Side-chain choices for a minibinder against an endolysin

This site on the endolysin poses a mixed chemical problem. Its leucines and valines offer a greasy surface, but they sit among charged and amide side chains. A binder has to cover the hydrophobic part while leaving those polar neighbours either a partner or access to water.

Target sequence: MSMRIIKKGIDIIKKYEGFSKAPYLCPSGIPTIGYGSTFYADGKKVTIHDKPISEEDATQILIYVIDDFSKKVIKMLKKELNENQFNALISIAYNIGTGALSKSTLLKKININPDDKSIRDEFLKWNRGGGKVLNGLVKRRLEESELYFTI

Starting binder, 73 residues: MKRMLEAIKEMEKNAELDEKAYKAMLKKLPKGTIAHKKVAAAYKDAKETVKVYKKVRKELEEKIKKQEKEAKQ

The binder uses two helices. Helix 1 lies against target R120, L124, L142, E143 and E146, while helix 2 meets the target loop carrying N127, R128 and V133, then the helical N135, V138 and K139.

All structures here, and all verdicts on whether binding rises, falls or holds, are computed rather than measured. Each design is made from, and compared with, the best one so far, which I call the reference. Replacements are always in the binder.

1. R3->K/M4->V changes two helix 1 residues. R3 forms a salt bridge with target E146, and M4 rests against target L142, E143 and E146. Predicted consequence: greatly weakened binding. No reliable bound arrangement emerges, so there are no new contacts to inspect. Lysine keeps the charge, and valine may lack methionine's reach, but the two effects can't be separated.

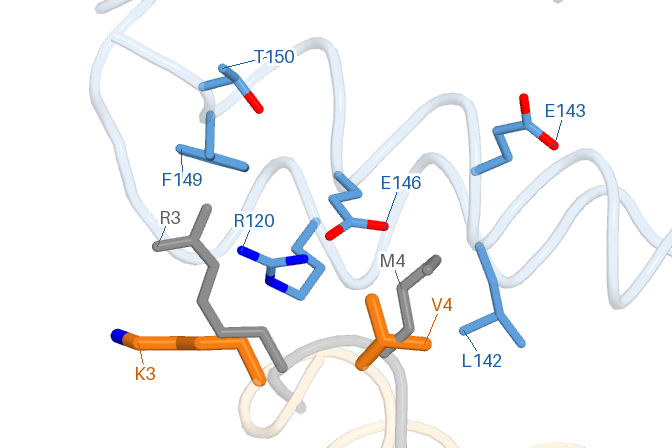
R3->K/M4->V near target L142, E143 and E146, with old side chains in gray, new ones in orange and target residues in blue. Throughout, dashed lines are the polar contacts of just the one model drawn; the text follows the consensus of the predictions, so the two can differ.

2. V56->W/E59->D is on helix 2, where V56 nestles among target N135, V138 and K139, and E59 pairs with that lysine. In this model, the pair appears to leave the binder far worse at binding the target. Its placement becomes uncertain. Tryptophan could crowd the valine's space, while the shorter aspartate could struggle to reach the lysine.

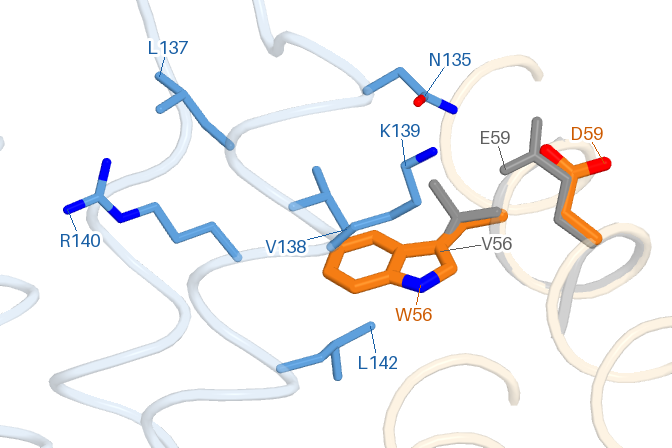
V56->W/E59->D laid onto the earlier design's pose, near target N135, V138 and K139.

3. D45->T/V56->Y replaces the helix 2 partner of target R128 and the valine facing target N135, V138 and K139. What this does, basically, is sharply reduce predicted binding. There is no trustworthy complex to read. Threonine cannot form a salt bridge, and tyrosine may be too bulky here.

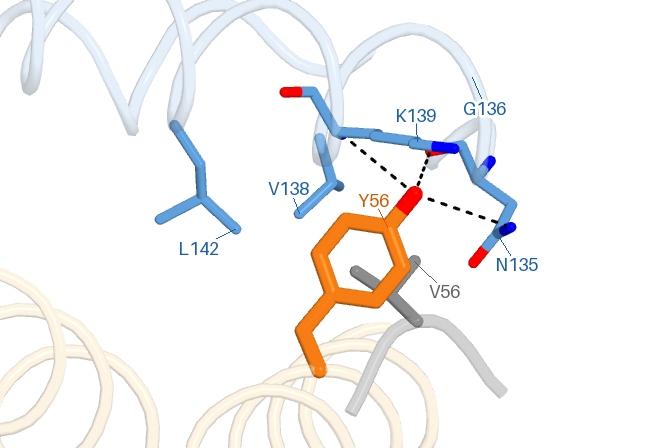
V56->Y beside target N135, V138 and K139.

4. M11->L/K55->E alters both helices. M11 lies against target L124, and K55 only grazes target N135. Predicted consequence: strengthened binding, so this becomes the reference. L11 and E55 make only marginal contact with those same partners, while binder E59 gains a hydrogen bond to target N135. Leucine's lower flexibility or the charge reversal might help the helices settle, but the contacts don't show which replacement matters.

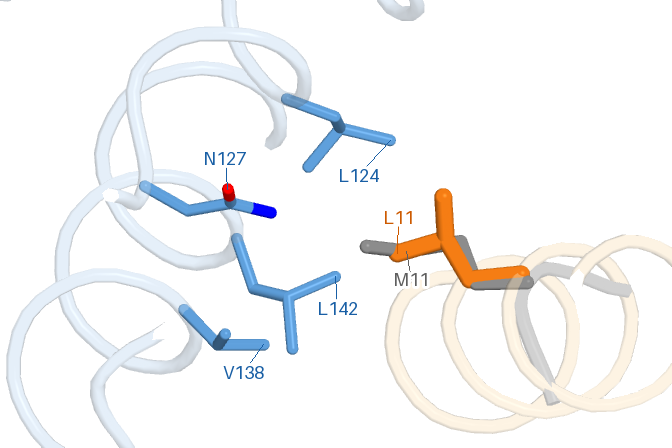
M11->L with target L124, N127, V138 and L142.

5. E55->Y/V56->H changes neighbours on helix 2. E55 skims target N135, and V56 sits against target N135, V138 and K139. In this model, the binder appears much worse at binding the target, and it has no dependable docked position. A polar histidine ring may fit poorly where valine sat, though the tyrosine could contribute.

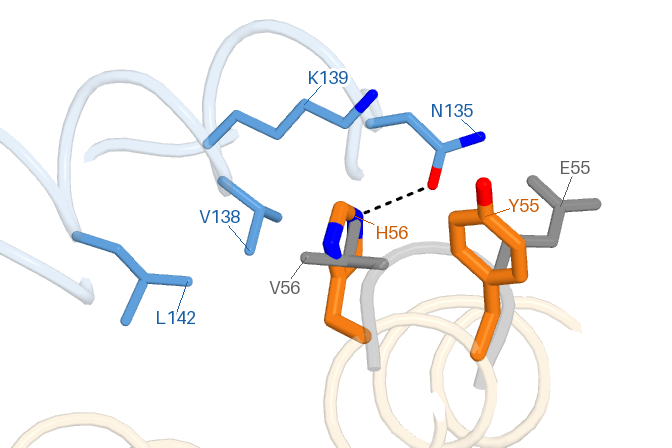
E55->Y/V56->H near target N135, V138 and K139.

6. A7->V/T49->I enlarges a helix 1 alanine that just reaches target L124 and L142, and a helix 2 threonine resting on target V133. Basically, this reduces predicted binding. V7 now contacts target R120 and L142, and I49 stays on target V133. However, binder R3 loses its salt bridge to target E146, and binder Y53 loses its packing against target V133. The extra bulk may nudge the helices out of position.

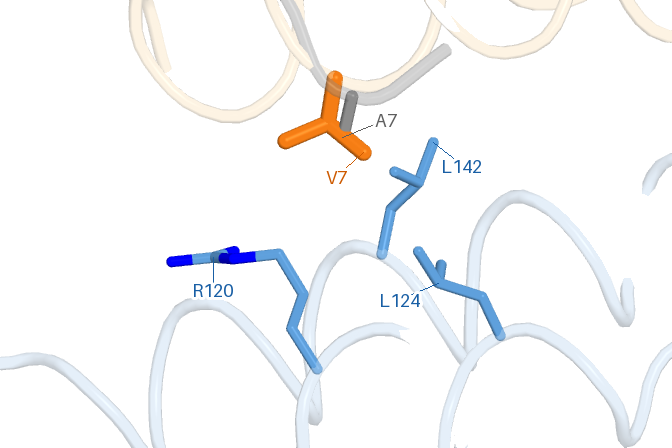
A7->V among target R120, L124 and L142.

7. V52->P/E59->Q acts on helix 2. V52 touches target V133 and N135, while E59 hydrogen-bonds to target N135 and pairs with target K139. Computed consequence: much weaker binding. P52 keeps the valine's partners, Q59 makes just a hydrogen bond to the lysine, and binder E55 gains one to target N135. Proline probably strains the helix, and losing the charge pair may add to the cost.

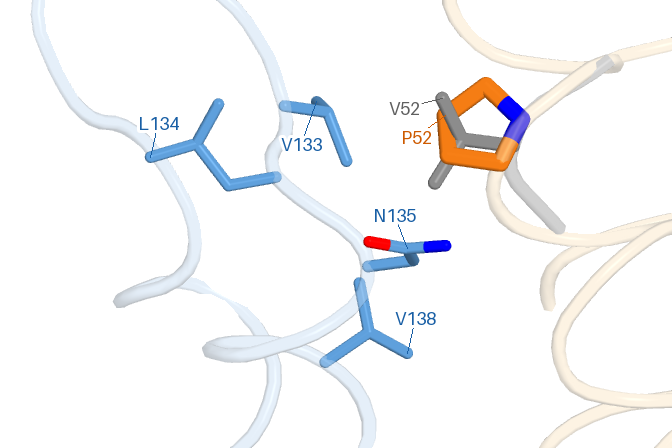
V52->P beside target V133, L134 and N135.

8. L11->F/L60->M replaces a leucine on each helix, the first lightly touching target L124 and the second target L142. The model suggests a far poorer binder. F11 presses against target D121 and L124, while M60 stays marginal. A ring beside the aspartate might hinder its hydration, but the contacts alone don't explain so large a drop.

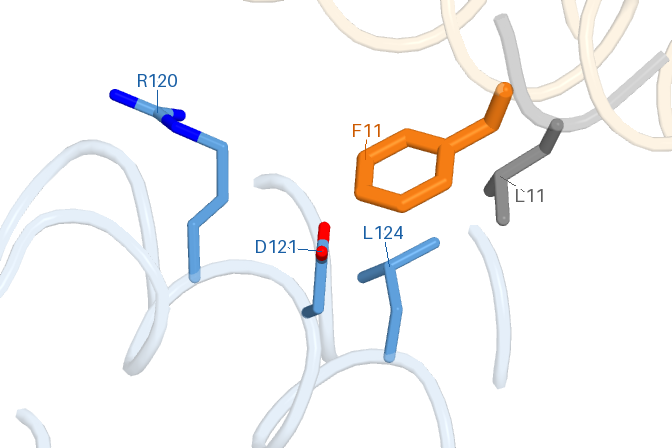
L11->F near target R120, D121 and L124.

9. L11->Y/E55->S changes residues that brush target L124 and N135, respectively. What the pair does is cut predicted binding steeply. Y11 contacts target D121 and L124 and hydrogen-bonds to the aspartate, and S55 hydrogen-bonds to target N135. Meanwhile, binder Y53 comes off target V133. The ring at position 11 may disturb the wider fit by more than the new bonds repay.

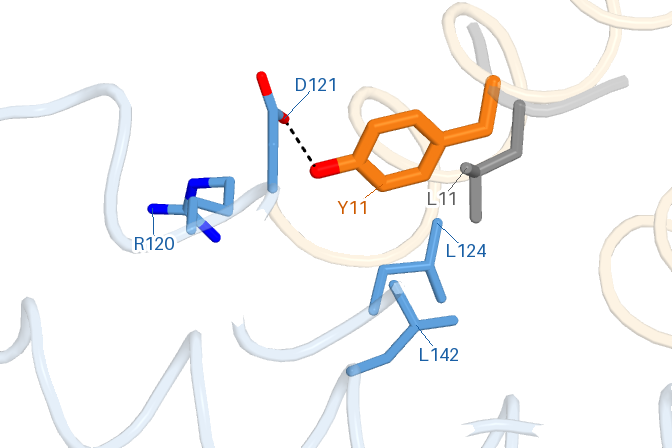
L11->Y with target R120, D121 and L124.

10. L11->F/Y53->R replaces the leucine grazing target L124 and a helix 2 tyrosine that hydrogen-bonds to target N127 and covers target V133 and V138. Predicted consequence: severely weakened binding. The binder can't be placed with confidence. Arginine is probably a poor substitute for a ring over two valines, although F11 is also suspect after design 8.

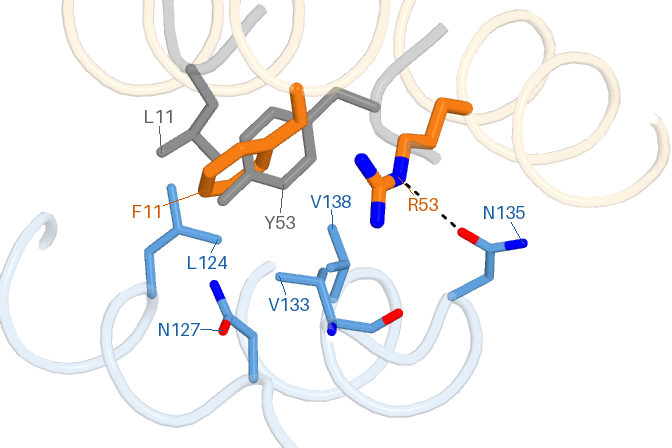
L11->F/Y53->R near target L124, N127, V133 and V138.

11. L11->F/Y53->E again changes the light contact with target L124 and the tyrosine spanning target N127, V133 and V138. In this model, the binder appears far worse at binding the target, with no well-defined complex. Burying a carboxylate against valines should be costly, but the phenylalanine again prevents a clean attribution.

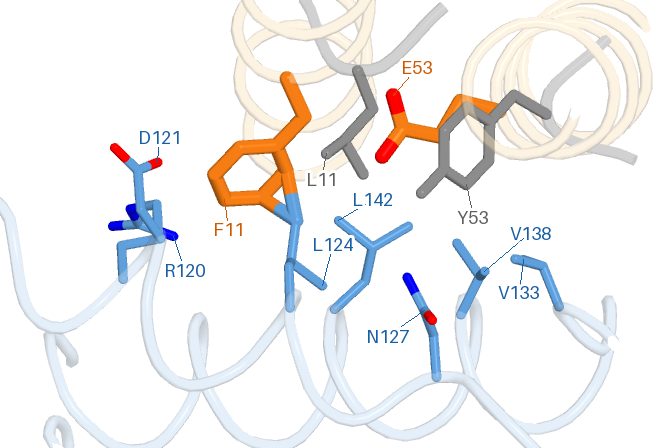
L11->F/Y53->E with target D121, L124, N127, V133 and V138.

12. D45->P/Y53->G replaces the aspartate paired with target R128 and the tyrosine on target N127, V133 and V138. Basically, predicted binding falls a long way. P45 leans on the arginine, and G53 has no lasting contact. Binder T49 leaves target V133, while binder E48 now touches that valine and hydrogen-bonds to its backbone. Both replacements tend to destabilize helices, which likely compounds losing the ring and salt bridge.

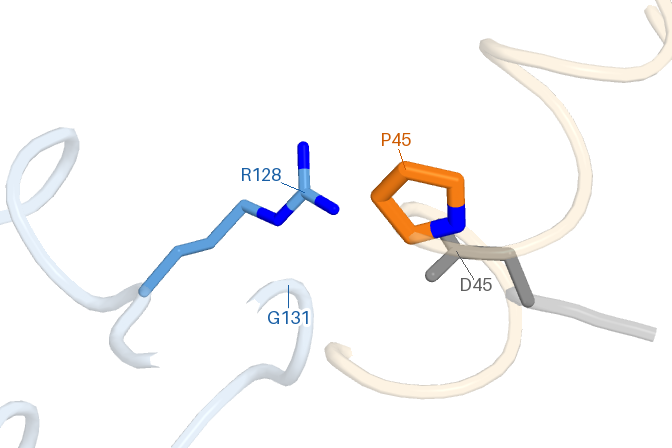
D45->P beside target R128 and G131.

13. I8->F/V56->W puts rings in place of helix 1's I8, which contacts target L142, and V56, which meets target N135, V138 and K139. Expected consequence: much weaker binding. No convincing binding geometry results. The rings may hold both helices away from a surface that the smaller side chains already reach.

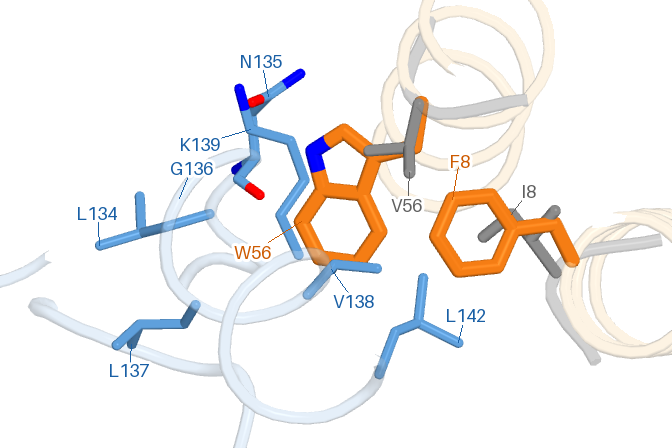
I8->F/V56->W laid onto the earlier design's pose, near target N135, V138, K139 and L142.

14. R3->F/T33->S replaces an arginine that pairs with target E146 but lies near the similarly charged target R120, plus a loop threonine with no persistent target contact. In this model, the binder appears better at binding the target, and it becomes the reference. F3 lies against target R120, S145, E146 and F149. Target R120 also picks up packing from binder A7 and a salt bridge from binder E10, though E10 now sits near the acidic target D121. S33 stays off the interface, so aromatic packing and relief of repulsion at position 3 are the likelier explanation, although neither replacement is tested alone.

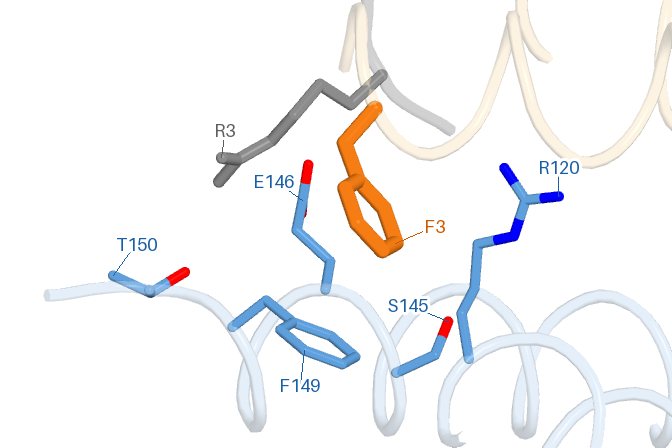
R3->F among target R120, S145, E146 and F149.

15. A7->G/L11->V trims two helix 1 residues, which in this reference rest on target R120 and L124, respectively. What this does is greatly reduce predicted binding. G7 only skims the target, while V11 keeps its partner. Binder E6 gains a salt bridge to target R120 and binder K63 moves clear of target K15, but binder E59 loses its hydrogen bond to target N135. Both new residues favor helices less, which may outweigh the electrostatic gains.

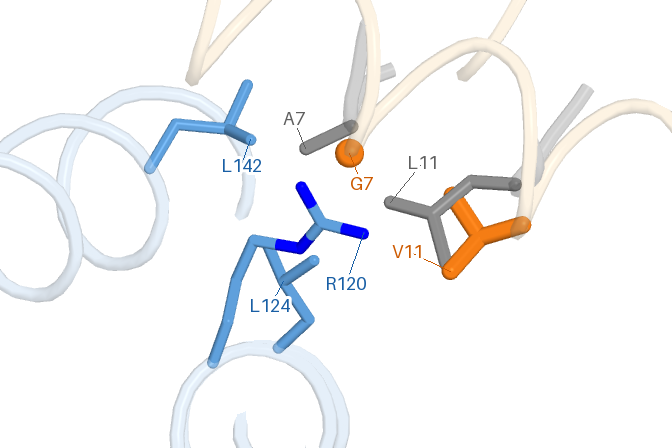
A7->G/L11->V near target R120, L124 and L142.

16. I8->W/L60->W replaces the isoleucine on target L142 and a helix 2 leucine that now has no consistent target contact. Modelled consequence: far weaker binding. The bound position is unresolved. Two indole rings may overcrowd the interface or disrupt the binder's own packing.

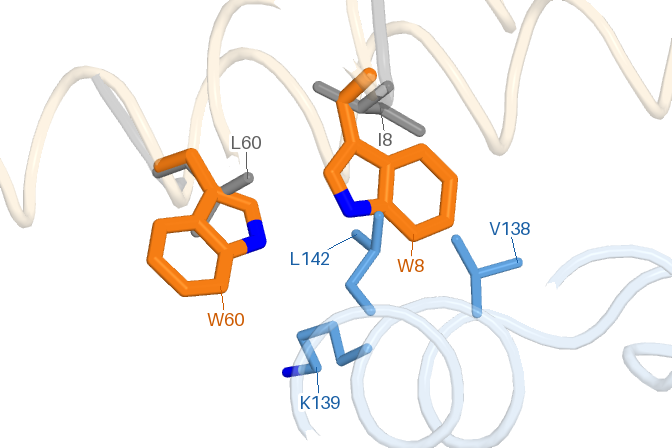
I8->W/L60->W laid onto the earlier design's pose, near target V138, K139 and L142.

17. M4->S/Y53->E changes the methionine across target L142, E143 and E146 and the tyrosine on target N127, V133 and V138. In this model, the binder comes out much worse at binding the target. S4 still touches target L142 and hydrogen-bonds to target E146, but E53 scarcely reaches target N127, and binder E55 loses a hydrogen bond to target N135. Reduced hydrophobic coverage on both helices is the likely cost.

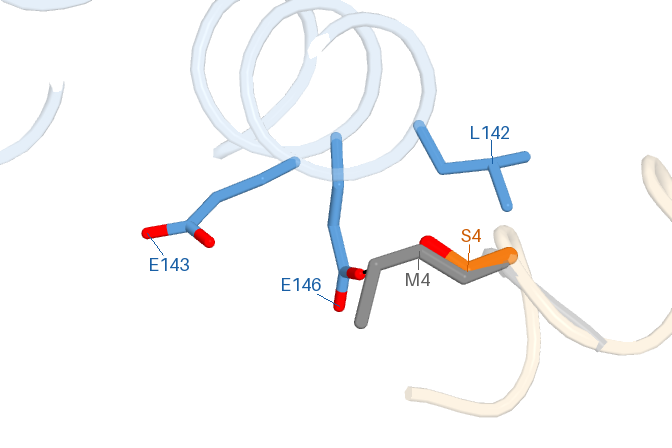
M4->S beside target L142, E143 and E146.

The best overall is design 14, which carries R3->F/M11->L/T33->S/K55->E. It has a confidently modelled interface and is predicted to bind far better than the starting design.

Final sequence: MKFMLEAIKELEKNAELDEKAYKAMLKKLPKGSIAHKKVAAAYKDAKETVKVYKEVRKELEEKIKKQEKEAKQ

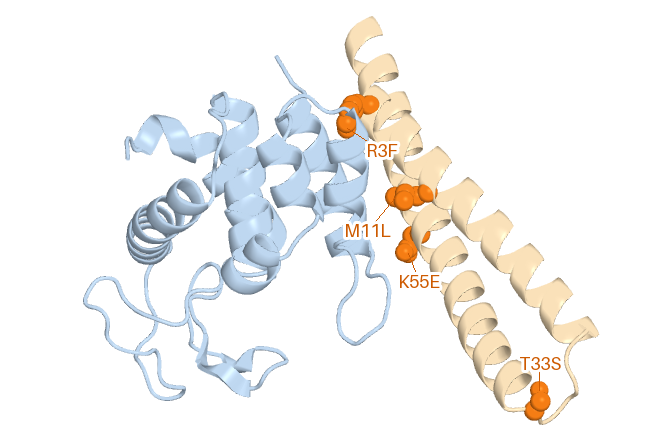
The whole final complex, with the target in pale blue, the binder in pale orange and side chains that differ from the start as orange spheres.

So what does this target want? On helix 1, the predictions favor an aromatic F3 beside target R120 and F149, a long hydrophobic M4 and an aliphatic I8 over target L142, a small A7, and a medium-sized L11 on target L124. On helix 2, they favor compact T49, V52 and V56 along target V133, N135 and V138, with Y53 both covering the target's valines and hydrogen-bonding to target N127. Around this core, the acidic binder residues E10, D45 and E59 pair with target R120, R128 and K139, and binder E55 and E59 hydrogen-bond to target N135.

Because the replacements come in pairs, rules for single positions remain inferences. Still, the predictions argue against rings at binder positions 8, 11 and 56, shortening M4, trading Y53 for a charged residue, and putting proline or glycine in the contacting helices. They favor preserving the fit of both helices over adding a contact at its expense.